Engineer: The target is an ATP-dependent DNA ligase family profile domain-containing protein from a Chloroflexota bacterium, possibly a single domain: MLATDAAAAAATWRPQLYGDQRSRRIEDPIVEPLWTGPRILAFAGDGDVRLTGAEGALIEDQPTIAAALADAAAGATLLVEAFLTSEPLQAVAEIARRDVVATPKPADAVTQMVLGNRGERKGRLADRQAEARQRTIDGADERLALVAVDLLWLDDESLCDVPLLERKRILESVLTESDLVRVGVHVKPPIDAWLGSWRSFGFRRISFKAANSRYLPGQKNQDWSQAEIPHR

The starting minibinder is: MRKISLEEWLRNLDGRLPEEVLEILEEKAREAAAAPDVEAAADRIFEEASRELLAAYSEGGSPEDAAKKRMLMRVYFRIYLRKALR

The predicted pose of the binder on its target:
């Protein structure tokens, strides 16, 4: 779908649709959790913000998010794909800052040496994450956040023909994160430790996206698939 | 600085510009930000830098592929310029 500038893209584009391939057939994948809440396109530019649901309806009841996105854009004109999520803000921040990568260490020996109370890192990472989730949920009506997962347009350039992994790097470079506007986590396999963590946060689904994939507004892309997180 | 084709760049770097290219673009953006006429300097500095970087990092690519690579360079250059001006 062609557009002449970011505002035109914001008015007419719809999120890319997932393809029909099985997730294990996606070559060189990036894996992301599927955030709960509406999937949107979000525009910021020239002092204007526009949030559009997956079917094109304007979202007009989120002025706090709109202001936060304008601040996060920091003078750039941009169009992102995002989720409006009520996931605990602390859990979102902890997922993004997690030191645990694809190859978790056997931390149980050190963890088991910690005292079994407040000195024990309030228990394990999962316990701290659960407490952060609960605290955020207690304020849930005021705690929606925008989690950007892709960048489709920046200033004068459509980025749809740019490979996904590069779009991710550009997104991380241009967007100034805050409590209400975050860049979503993505990882490369192996993902077993991440699946455990995402499951403990209540995520139920993940996406597999080829690192080299393009963005096809409103169309299926067979380089993108989704799957349920397996039960333990 | 190793020369690579546009197709190899897209395939072997997961579609990312080399880090060395980004470092050069950031330095050039700071140079433009320090100029008396930032807009004029930015245009001149980017045109020269992008031409040199394409010559160093792109062989055998089509004009369309080179244009896409230059577009990515401009995207990063403008990000870095905006940051340098803040």
């Amino acid at each position: 779908m062609l557009a002449t500038d970011a505002a035109a893209a914001a008015a007419t584009w719809r999120p890319q649709l997932y393809g029909d391939q099985r997730s294990r057939r996606i070559e060189d994948p990036i894996v992301e959790p599927l955030w709960t809440g509406p999937r949107i396109l979000a525009f910021a530019g020239d002092g204007d913000v526009r949030l559009t649901g997956a079917e094109g309806a304007l979202i007009e009841d989120q002025p706090t998010i709109a202001a936060a996105l304008a601040d996060a854009a920091a003078g750039a004109t941009l169009l992102v794909e995002a989720f409006l999520t009520s996931e605990p803000l602390q859990a979102v921040a902890e997922i993004a800052r997690r030191d645990v990568v694809a190859t978790p260490k056997p931390a149980d020996a050190v963890t088991q040496m910690v005292l079994g109370n407040r000195g024990e890192r309030k228990g394990r990472l999962a316990d701290r994450q659960a407490e952060a989730r609960q605290r955020t949920i207690d304020g849930a009506d005021e705690r929606l956040a925008l989690v950007a997962v892709d960048l489709l347009w920046l200033d004068d350039e459509s980025l749809c023909d740019v490979p996904l992994l590069e779009r991710k790097r550009i997104l991380e470079s241009v967007l100034t994160e805050s409590d209400l506007v975050r860049v979503g986590v993505h990882v490369k396999p192996p993902i077993d430790a991440w699946l455990g963590s995402w499951r403990s946060f209540g995520f139920r689904r993940i996406s597999f996206k080829a690192a080299n994939s393009r963005y096809l507004p409103g169309q299926k892309n067979q380089d993108w698939s989704q799957a349920e997180i397996p039960h333990r | 600085m190793r020369k690579i084709s546009l197709e190899e760049w897209l395939r072997n770097l997961d579609g990312r510009l080399p880090e060395e290219v980004l470092e050069i673009l950031e330095e050039k953006a700071r140079e433009a930000a320090a100029a008396p006429d930032v807009e004029a300097a930015a245009d001149r500095i980017f045109e020269e830098a992008s031409r040199e970087l394409l010559a160093a990092y792109s062989e055998g690519g089509s004009p369309e592929d080179a244009a896409k690579k230059r577009m990515l360079m401009r995207v990063y250059f403008r990000i870095y310029l905006r940051k340098a001006l803040r």

How does it sit?

Analyst: All structures and binding effects here are computed predictions, not laboratory measurements. Binder helix 4 lays Leu72, Val75, Tyr76 and Ile79 along the target helix carrying Glu166, Arg169, Ile170 and Ser173. On either side, binder Lys68 and Arg82 form salt bridges with target Asp161 and Asp155. The binder loop containing Arg16 and Leu17 meets the same target helix.

Engineer: What does Leu17Phe + Leu22Ile + Arg86His do? Leu17's backbone hydrogen-bonds to target Glu166 and Arg169, Leu22 in helix 2 rests against Arg169, and terminal Arg86 grazes target Ala74.

Analyst: It scores level with the start, which remains the baseline. Ile22 and His86 make little contact, but Phe17 keeps both hydrogen bonds, probably because they need only its backbone.

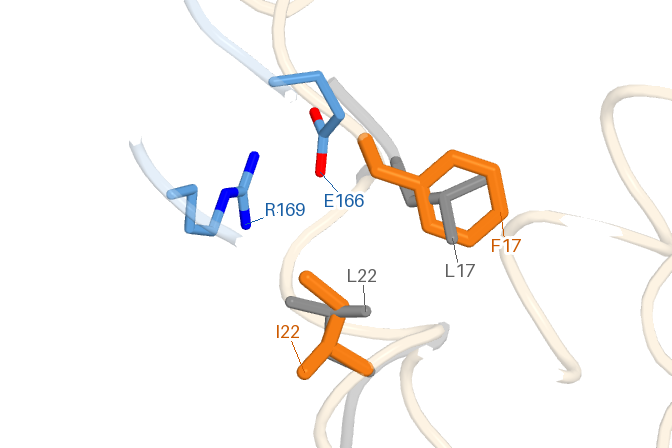
Leu17Phe and Leu22Ile near target Glu166 and Arg169, with old side chains gray, new ones orange and target residues blue. Only one of the repeated predictions is pictured each time, with dashes for its possible hydrogen bonds; the text goes by what most predictions agree on, which may be fewer bonds.

Engineer: And Met71Ile + Leu72Gln + Lys83Leu, in helix 4? Met71 touches target Glu157, Leu72 touches Val162 and Glu166, and Lys83 hydrogen-bonds to Ser173's backbone.

Analyst: This candidate scores far below the baseline, with no reliable placement. Polar glutamine at a packing position, or losing lysine's hydrogen bond, could be responsible.

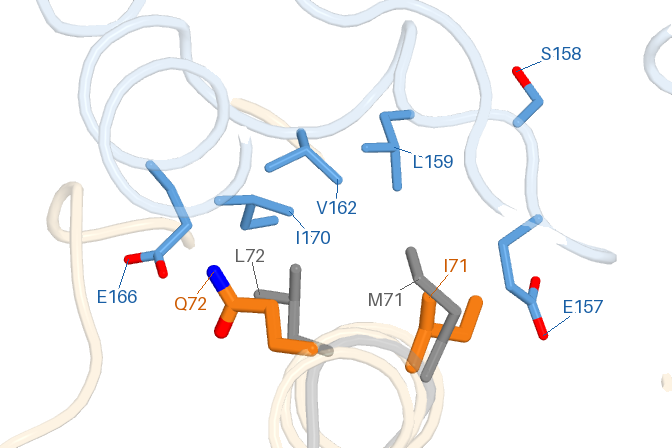
Leu72Gln and Met71Ile overlaid on the earlier pose, near target Glu157, Val162 and Glu166.

Engineer: Tyr76Trp? The tyrosine hydrogen-bonds to target Glu166 and Arg169 and lies against Glu166 and Ile170.

Analyst: It is predicted to bind better and becomes the baseline. Trp76 keeps a hydrogen bond to Glu166 and covers target Arg169, Ile170 and Ser173. The larger ring likely spans this helix better while still offering a donor.

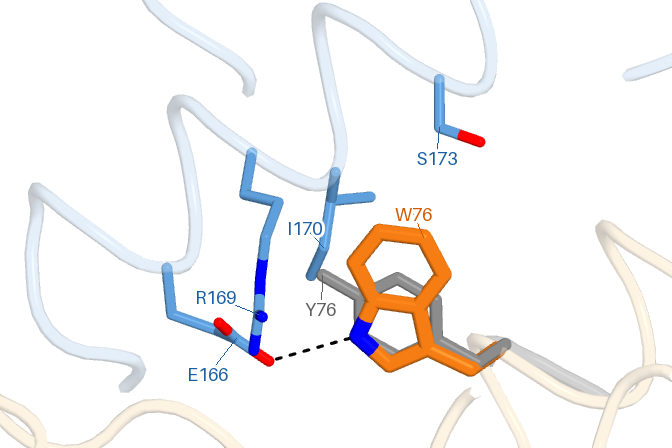
Tyr76Trp with target Glu166, Arg169, Ile170 and Ser173.

Engineer: What about Arg74His + Arg78Thr + Arg86Tyr? These arginines only brush the target, at Glu157, Asp155 and Ala74 respectively.

Analyst: Predicted binding is far worse, and the binder's position is uncertain. Such light contacts don't explain that, though removing positive charge near an acidic target loop might.

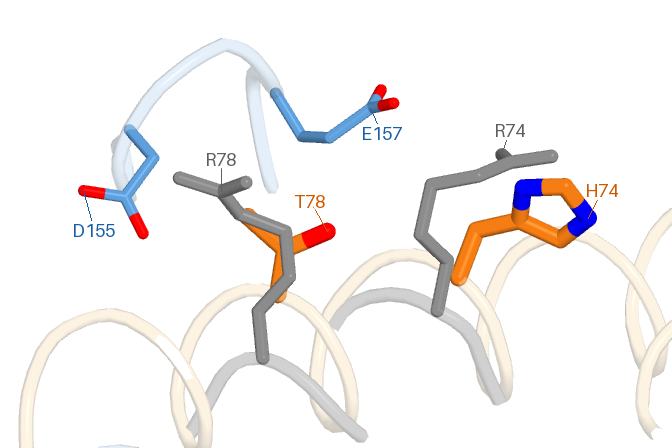
Arg74His and Arg78Thr overlaid on the earlier pose, near target Asp155 and Glu157.

Engineer: Asp14Arg + Arg16Phe + Arg82Gln? Loop residue Asp14 lies near like-charged target Asp28, Arg16 leans on Leu165, Glu166 and Arg169, and Arg82 pairs with Asp155.

Analyst: It falls far below the baseline, and no dependable complex emerges. Losing the Asp155 salt bridge may outweigh any relief from charge repulsion.

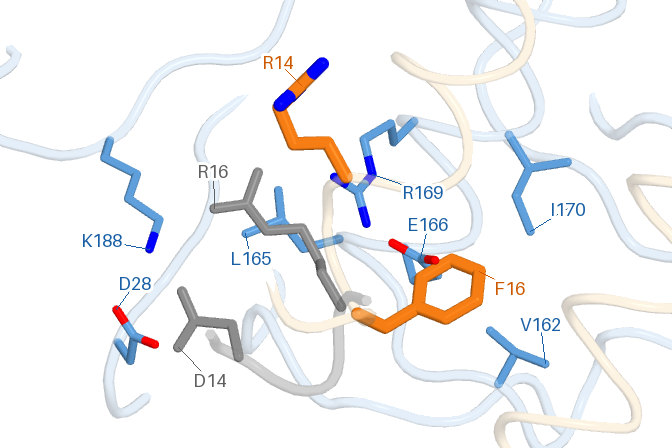
Arg16Phe and Asp14Arg overlaid on the earlier pose, near target Asp28, Leu165 and Arg169.

Engineer: How does Leu17Tyr + Val75Ser + Arg82Leu fare? Leu17's backbone bonds to target Arg169, Val75 touches Glu157 and Ile170, and Arg82 meets target Ala76 and Asp155.

Analyst: It is predicted to bind much worse, without a trustworthy pose. Serine offers Ile170 less nonpolar surface and leucine cannot form a salt bridge, so either may contribute.

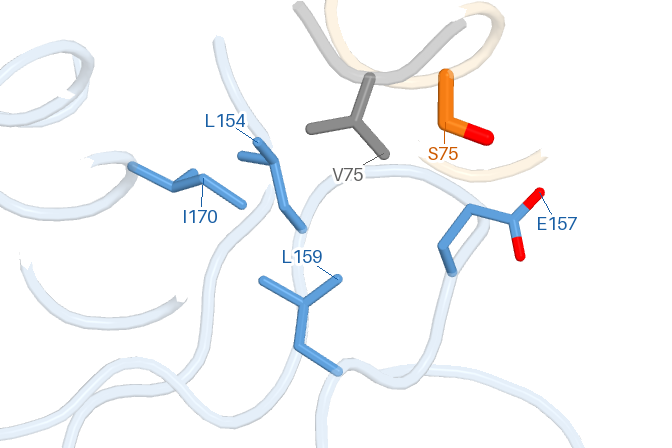
Val75Ser overlaid on the earlier pose, near target Leu154, Glu157 and Ile170.

Engineer: And Arg16Leu alone? The arginine lies across target Leu165, Glu166 and like-charged Arg169.

Analyst: It scores about the same and isn't kept. Leu16 only skims Leu165 and Glu166, so reduced repulsion may offset reduced packing.

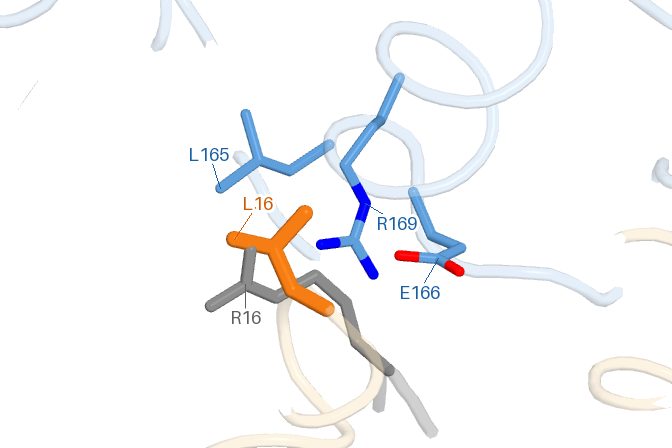
Arg16Leu with target Leu165, Glu166 and Arg169.

Engineer: Leu72Val + Val75His + Arg82Met? Leu72 contacts target Val162 and Glu166, Val75 contacts Glu157 and Ile170, and Arg82 bridges to Asp155.

Analyst: This scores far below the baseline. Val72 keeps its partners, but His75 moves to target Leu154 and Met82 holds nothing steadily. That suggests trouble at binder positions 75 and 82, though neither is isolated.

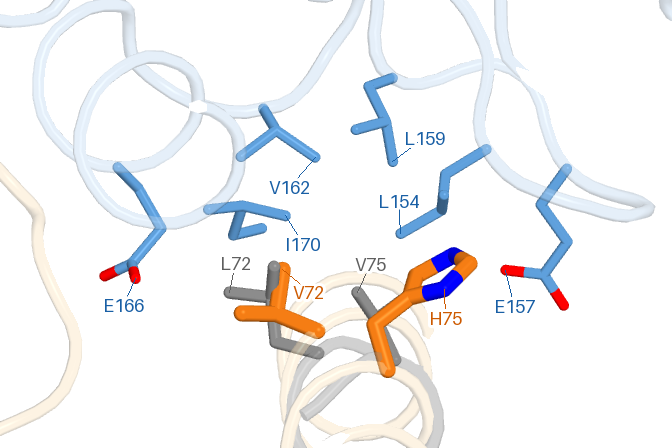
Val75His and Leu72Val with target Leu154, Val162, Glu166 and Ile170.

Engineer: What of Arg16Lys + Glu19Asn + Arg74Pro? Arg16 rests on target Arg169, Glu19 in helix 2 forms a salt bridge with it, and Arg74 grazes Glu157.

Analyst: Binding is predicted to be far worse, with no clear docking position. Proline may disrupt helix 4, and asparagine lacks the charge to pair with Arg169.

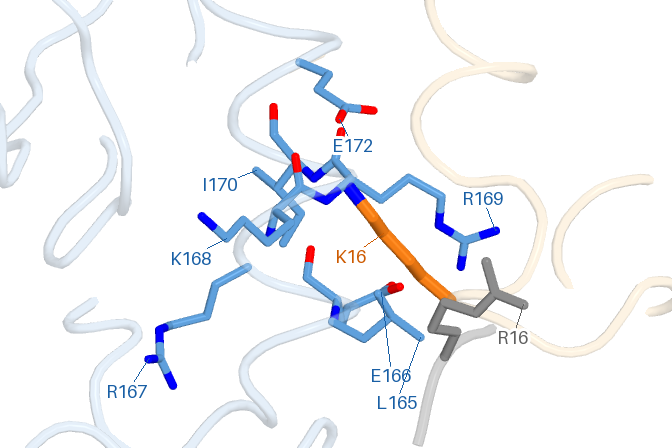
Arg16Lys overlaid on the earlier pose, near target Leu165, Glu166 and Arg169.

Engineer: Arg74Gln + Ile79Gln + Arg86Gly? Ile79 sits against target Leu154, while the arginines brush target Glu157 and Ala74.

Analyst: The candidate lands far below the baseline. Gln79 touches target Val174 instead. A polar amide probably suits this nonpolar patch poorly, and positive charge is lost too.

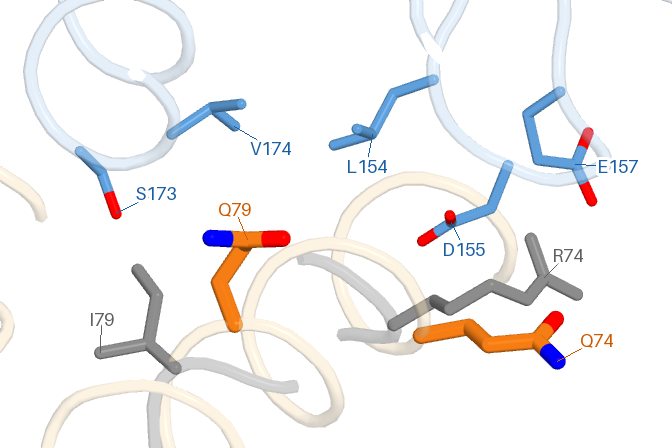
Ile79Gln and Arg74Gln near target Leu154, Glu157 and Val174, with the old binder overlaid on the new pose.

Engineer: And Glu19Asp + Ile79Trp + Lys83Met? The old residues meet target Arg169, Leu154 and Ser173 respectively.

Analyst: It is predicted to bind far worse. Asp19 retains the salt bridge, Trp79 rests on target Ser173 and Val174, and Met83 loses the hydrogen bonds to Ser173. That loss or tryptophan's bulk could explain it.

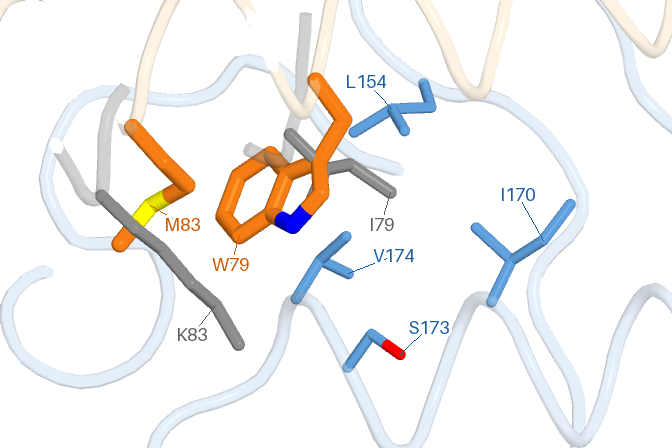
Ile79Trp and Lys83Met with target Leu154, Ser173 and Val174.

Engineer: Arg16Tyr + Leu17Gly + Val75Arg? Both loop residues contact target Arg169, and Val75 lies against Glu157 and Ile170.

Analyst: It scores far below the baseline and cannot be placed with confidence. Glycine may loosen the loop, while arginine brings bulk and charge beside nonpolar Ile170.

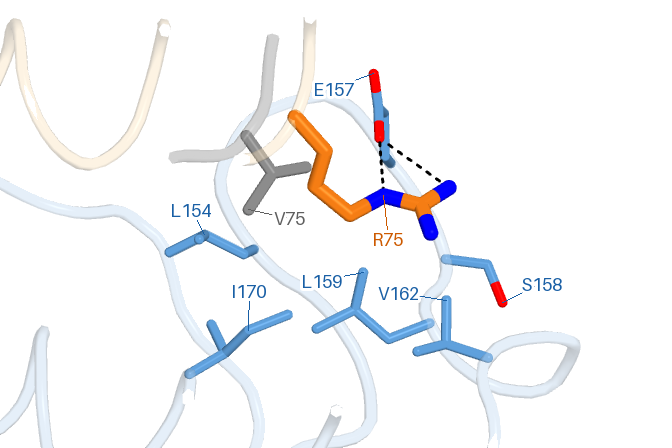
Val75Arg with target Leu154, Glu157 and Ile170.

Engineer: How about Gly15Lys + Met71His + Lys83Thr? Gly15 in the loop skims target Pro163 and Glu166, Met71 touches Glu157, and Lys83 bonds to Ser173.

Analyst: Much worse binding is predicted, and the arrangement is unresolved. Threonine may be too short to reach Ser173, but the edits can't be separated.

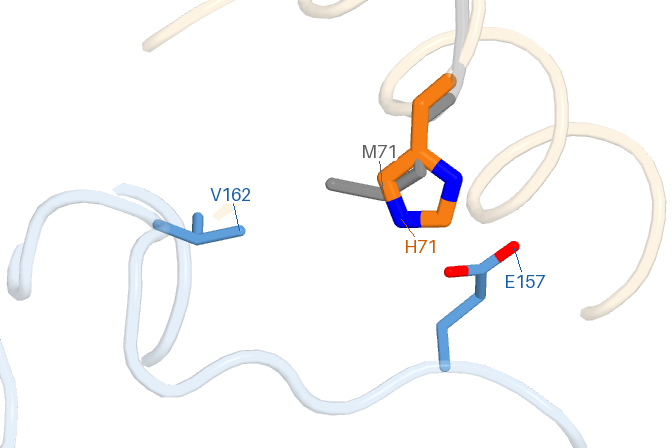
Met71His overlaid on the earlier pose, near target Glu157 and Val162.

Engineer: Arg16Lys by itself, where arginine touches target Leu165, Glu166 and Arg169?

Analyst: Predicted binding is essentially unchanged, so the baseline stays. Lys16 still meets Glu166 and Arg169. The earlier drop with this edit therefore probably came from Glu19Asn, Arg74Pro or both.

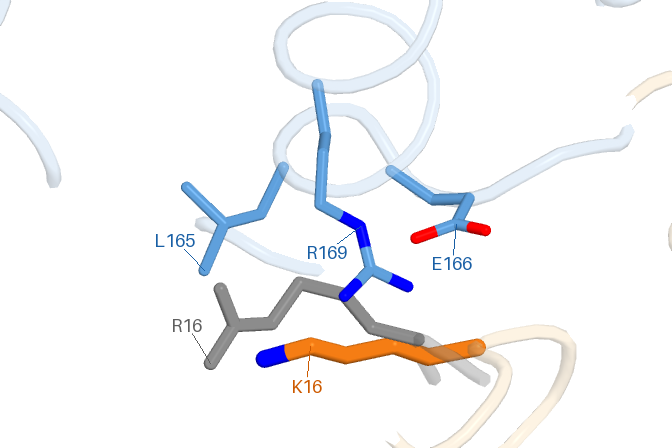
Arg16Lys with target Leu165, Glu166 and Arg169.

Engineer: Arg16Leu + Leu17Val + Ile79Val? Arg16 has those same contacts, Leu17's backbone bonds to target Arg169, and Ile79 touches Leu154.

Analyst: This scores above the baseline and replaces it. Leu16 covers target Leu165, Glu166 and Arg169 without charge repulsion, Val17 keeps the backbone bond and adds packing against Glu166, and Val79 makes only light contact. Arg16Leu alone was neutral, so the gain likely needs at least one valine.

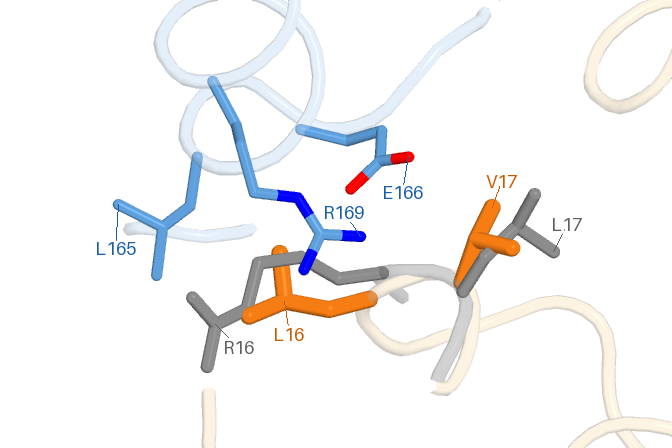
Arg16Leu and Leu17Val with target Leu165, Glu166 and Arg169.

Engineer: What does Glu19Phe + Lys68Ile + Lys83Phe do? Glu19 and Lys68 pair with target Arg169 and Asp161, and Lys83 bonds to Ser173's backbone.

Analyst: It is predicted to bind far worse. The binder shifts, both salt bridges vanish, and Phe83 merely rests on Ser173. Those polar links probably help align the interface.

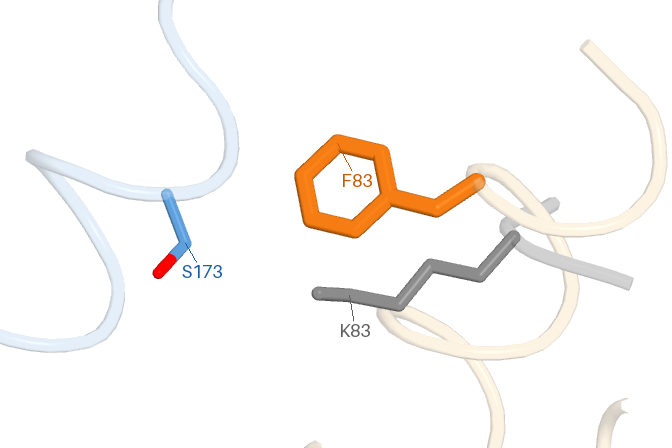
Lys83Phe with target Ser173.

Engineer: Ala66Val? This helix 4 alanine has no lasting target contact.

Analyst: It scores far below the baseline. Val66 has none either, but the binder moves: its Arg74 and Arg78 gain salt bridges with the target's acidic loop, while its Val17 loses target Glu166 and Arg169. The branched side chain may disturb the binder's own helix or packing.

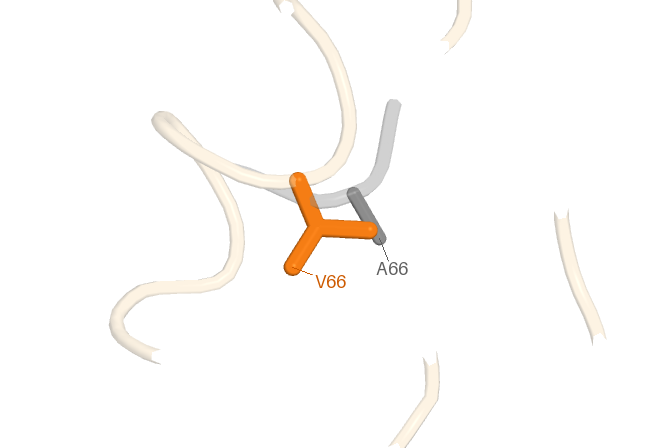
Ala66Val, with no target residue close enough to draw.

Engineer: And Ile4Gln + Leu13Pro + Ser58Glu? They lie in helix 1, the loop and helix 3, none steadily touching the target.

Analyst: The candidate is predicted to bind better and becomes the baseline. Pro13's backbone hydrogen-bonds to target Arg214, and binder Asp14 gains a hydrogen bond to target Asn212. Proline may stiffen the loop favorably, though Gln4 and Glu58, still without steady contacts, could help indirectly.

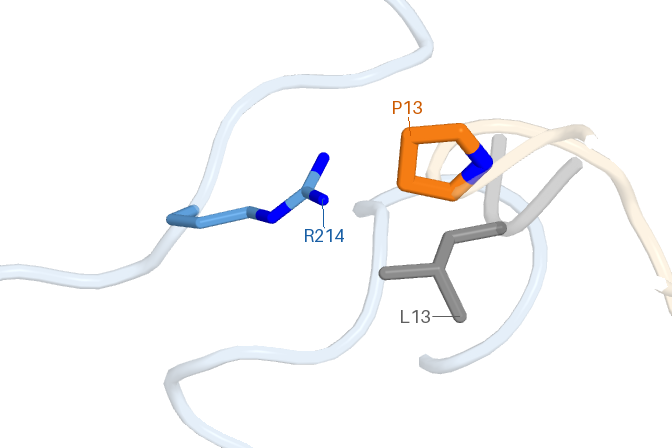
Leu13Pro with target Arg214.

Engineer: Which design is best overall?

Analyst: That one, carrying Ile4Gln + Leu13Pro + Arg16Leu + Leu17Val + Ser58Glu + Tyr76Trp + Ile79Val. It scores far above the start, with a confidently predicted interface. Its sequence is: MRKQSLEEWLRNPDGLVPEEVLEILEEKAREAAAAPDVEAAADRIFEEASRELLAAYEEGGSPEDAAKKRMLMRVWFRVYLRKALR

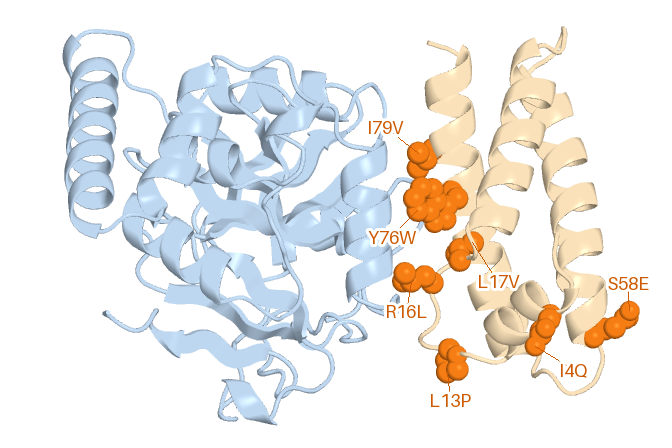
The final complex, with the target pale blue, the binder pale orange and side chains that differ from the start as orange spheres.

Engineer: What does this target want from a binder?

Analyst: The predictions favor a nonpolar helix face against the target helix around Ile170. Tryptophan at binder position 76 is the only gain traced to a single edit, and it is flanked by Met71, Leu72 and compact aliphatic residues at 75 and 79. In the binder loop, position 16 tolerates arginine, lysine or leucine, while the best design uses the backbones of Val17 and Pro13 to reach target Glu166, Arg169 and Arg214.

Around that core, the predictions favor keeping binder Glu19, Lys68, Arg82 and Lys83 paired with target Arg169, Asp161, Asp155 and Ser173 respectively. They disfavor removing those links, stripping arginines near the acidic loop, or putting polar or bulky residues at binder positions 75 and 79, although that evidence comes from combined edits. They also favor leaving binder Ala66 alone, since even an edit without target contact can shift the modelled complex.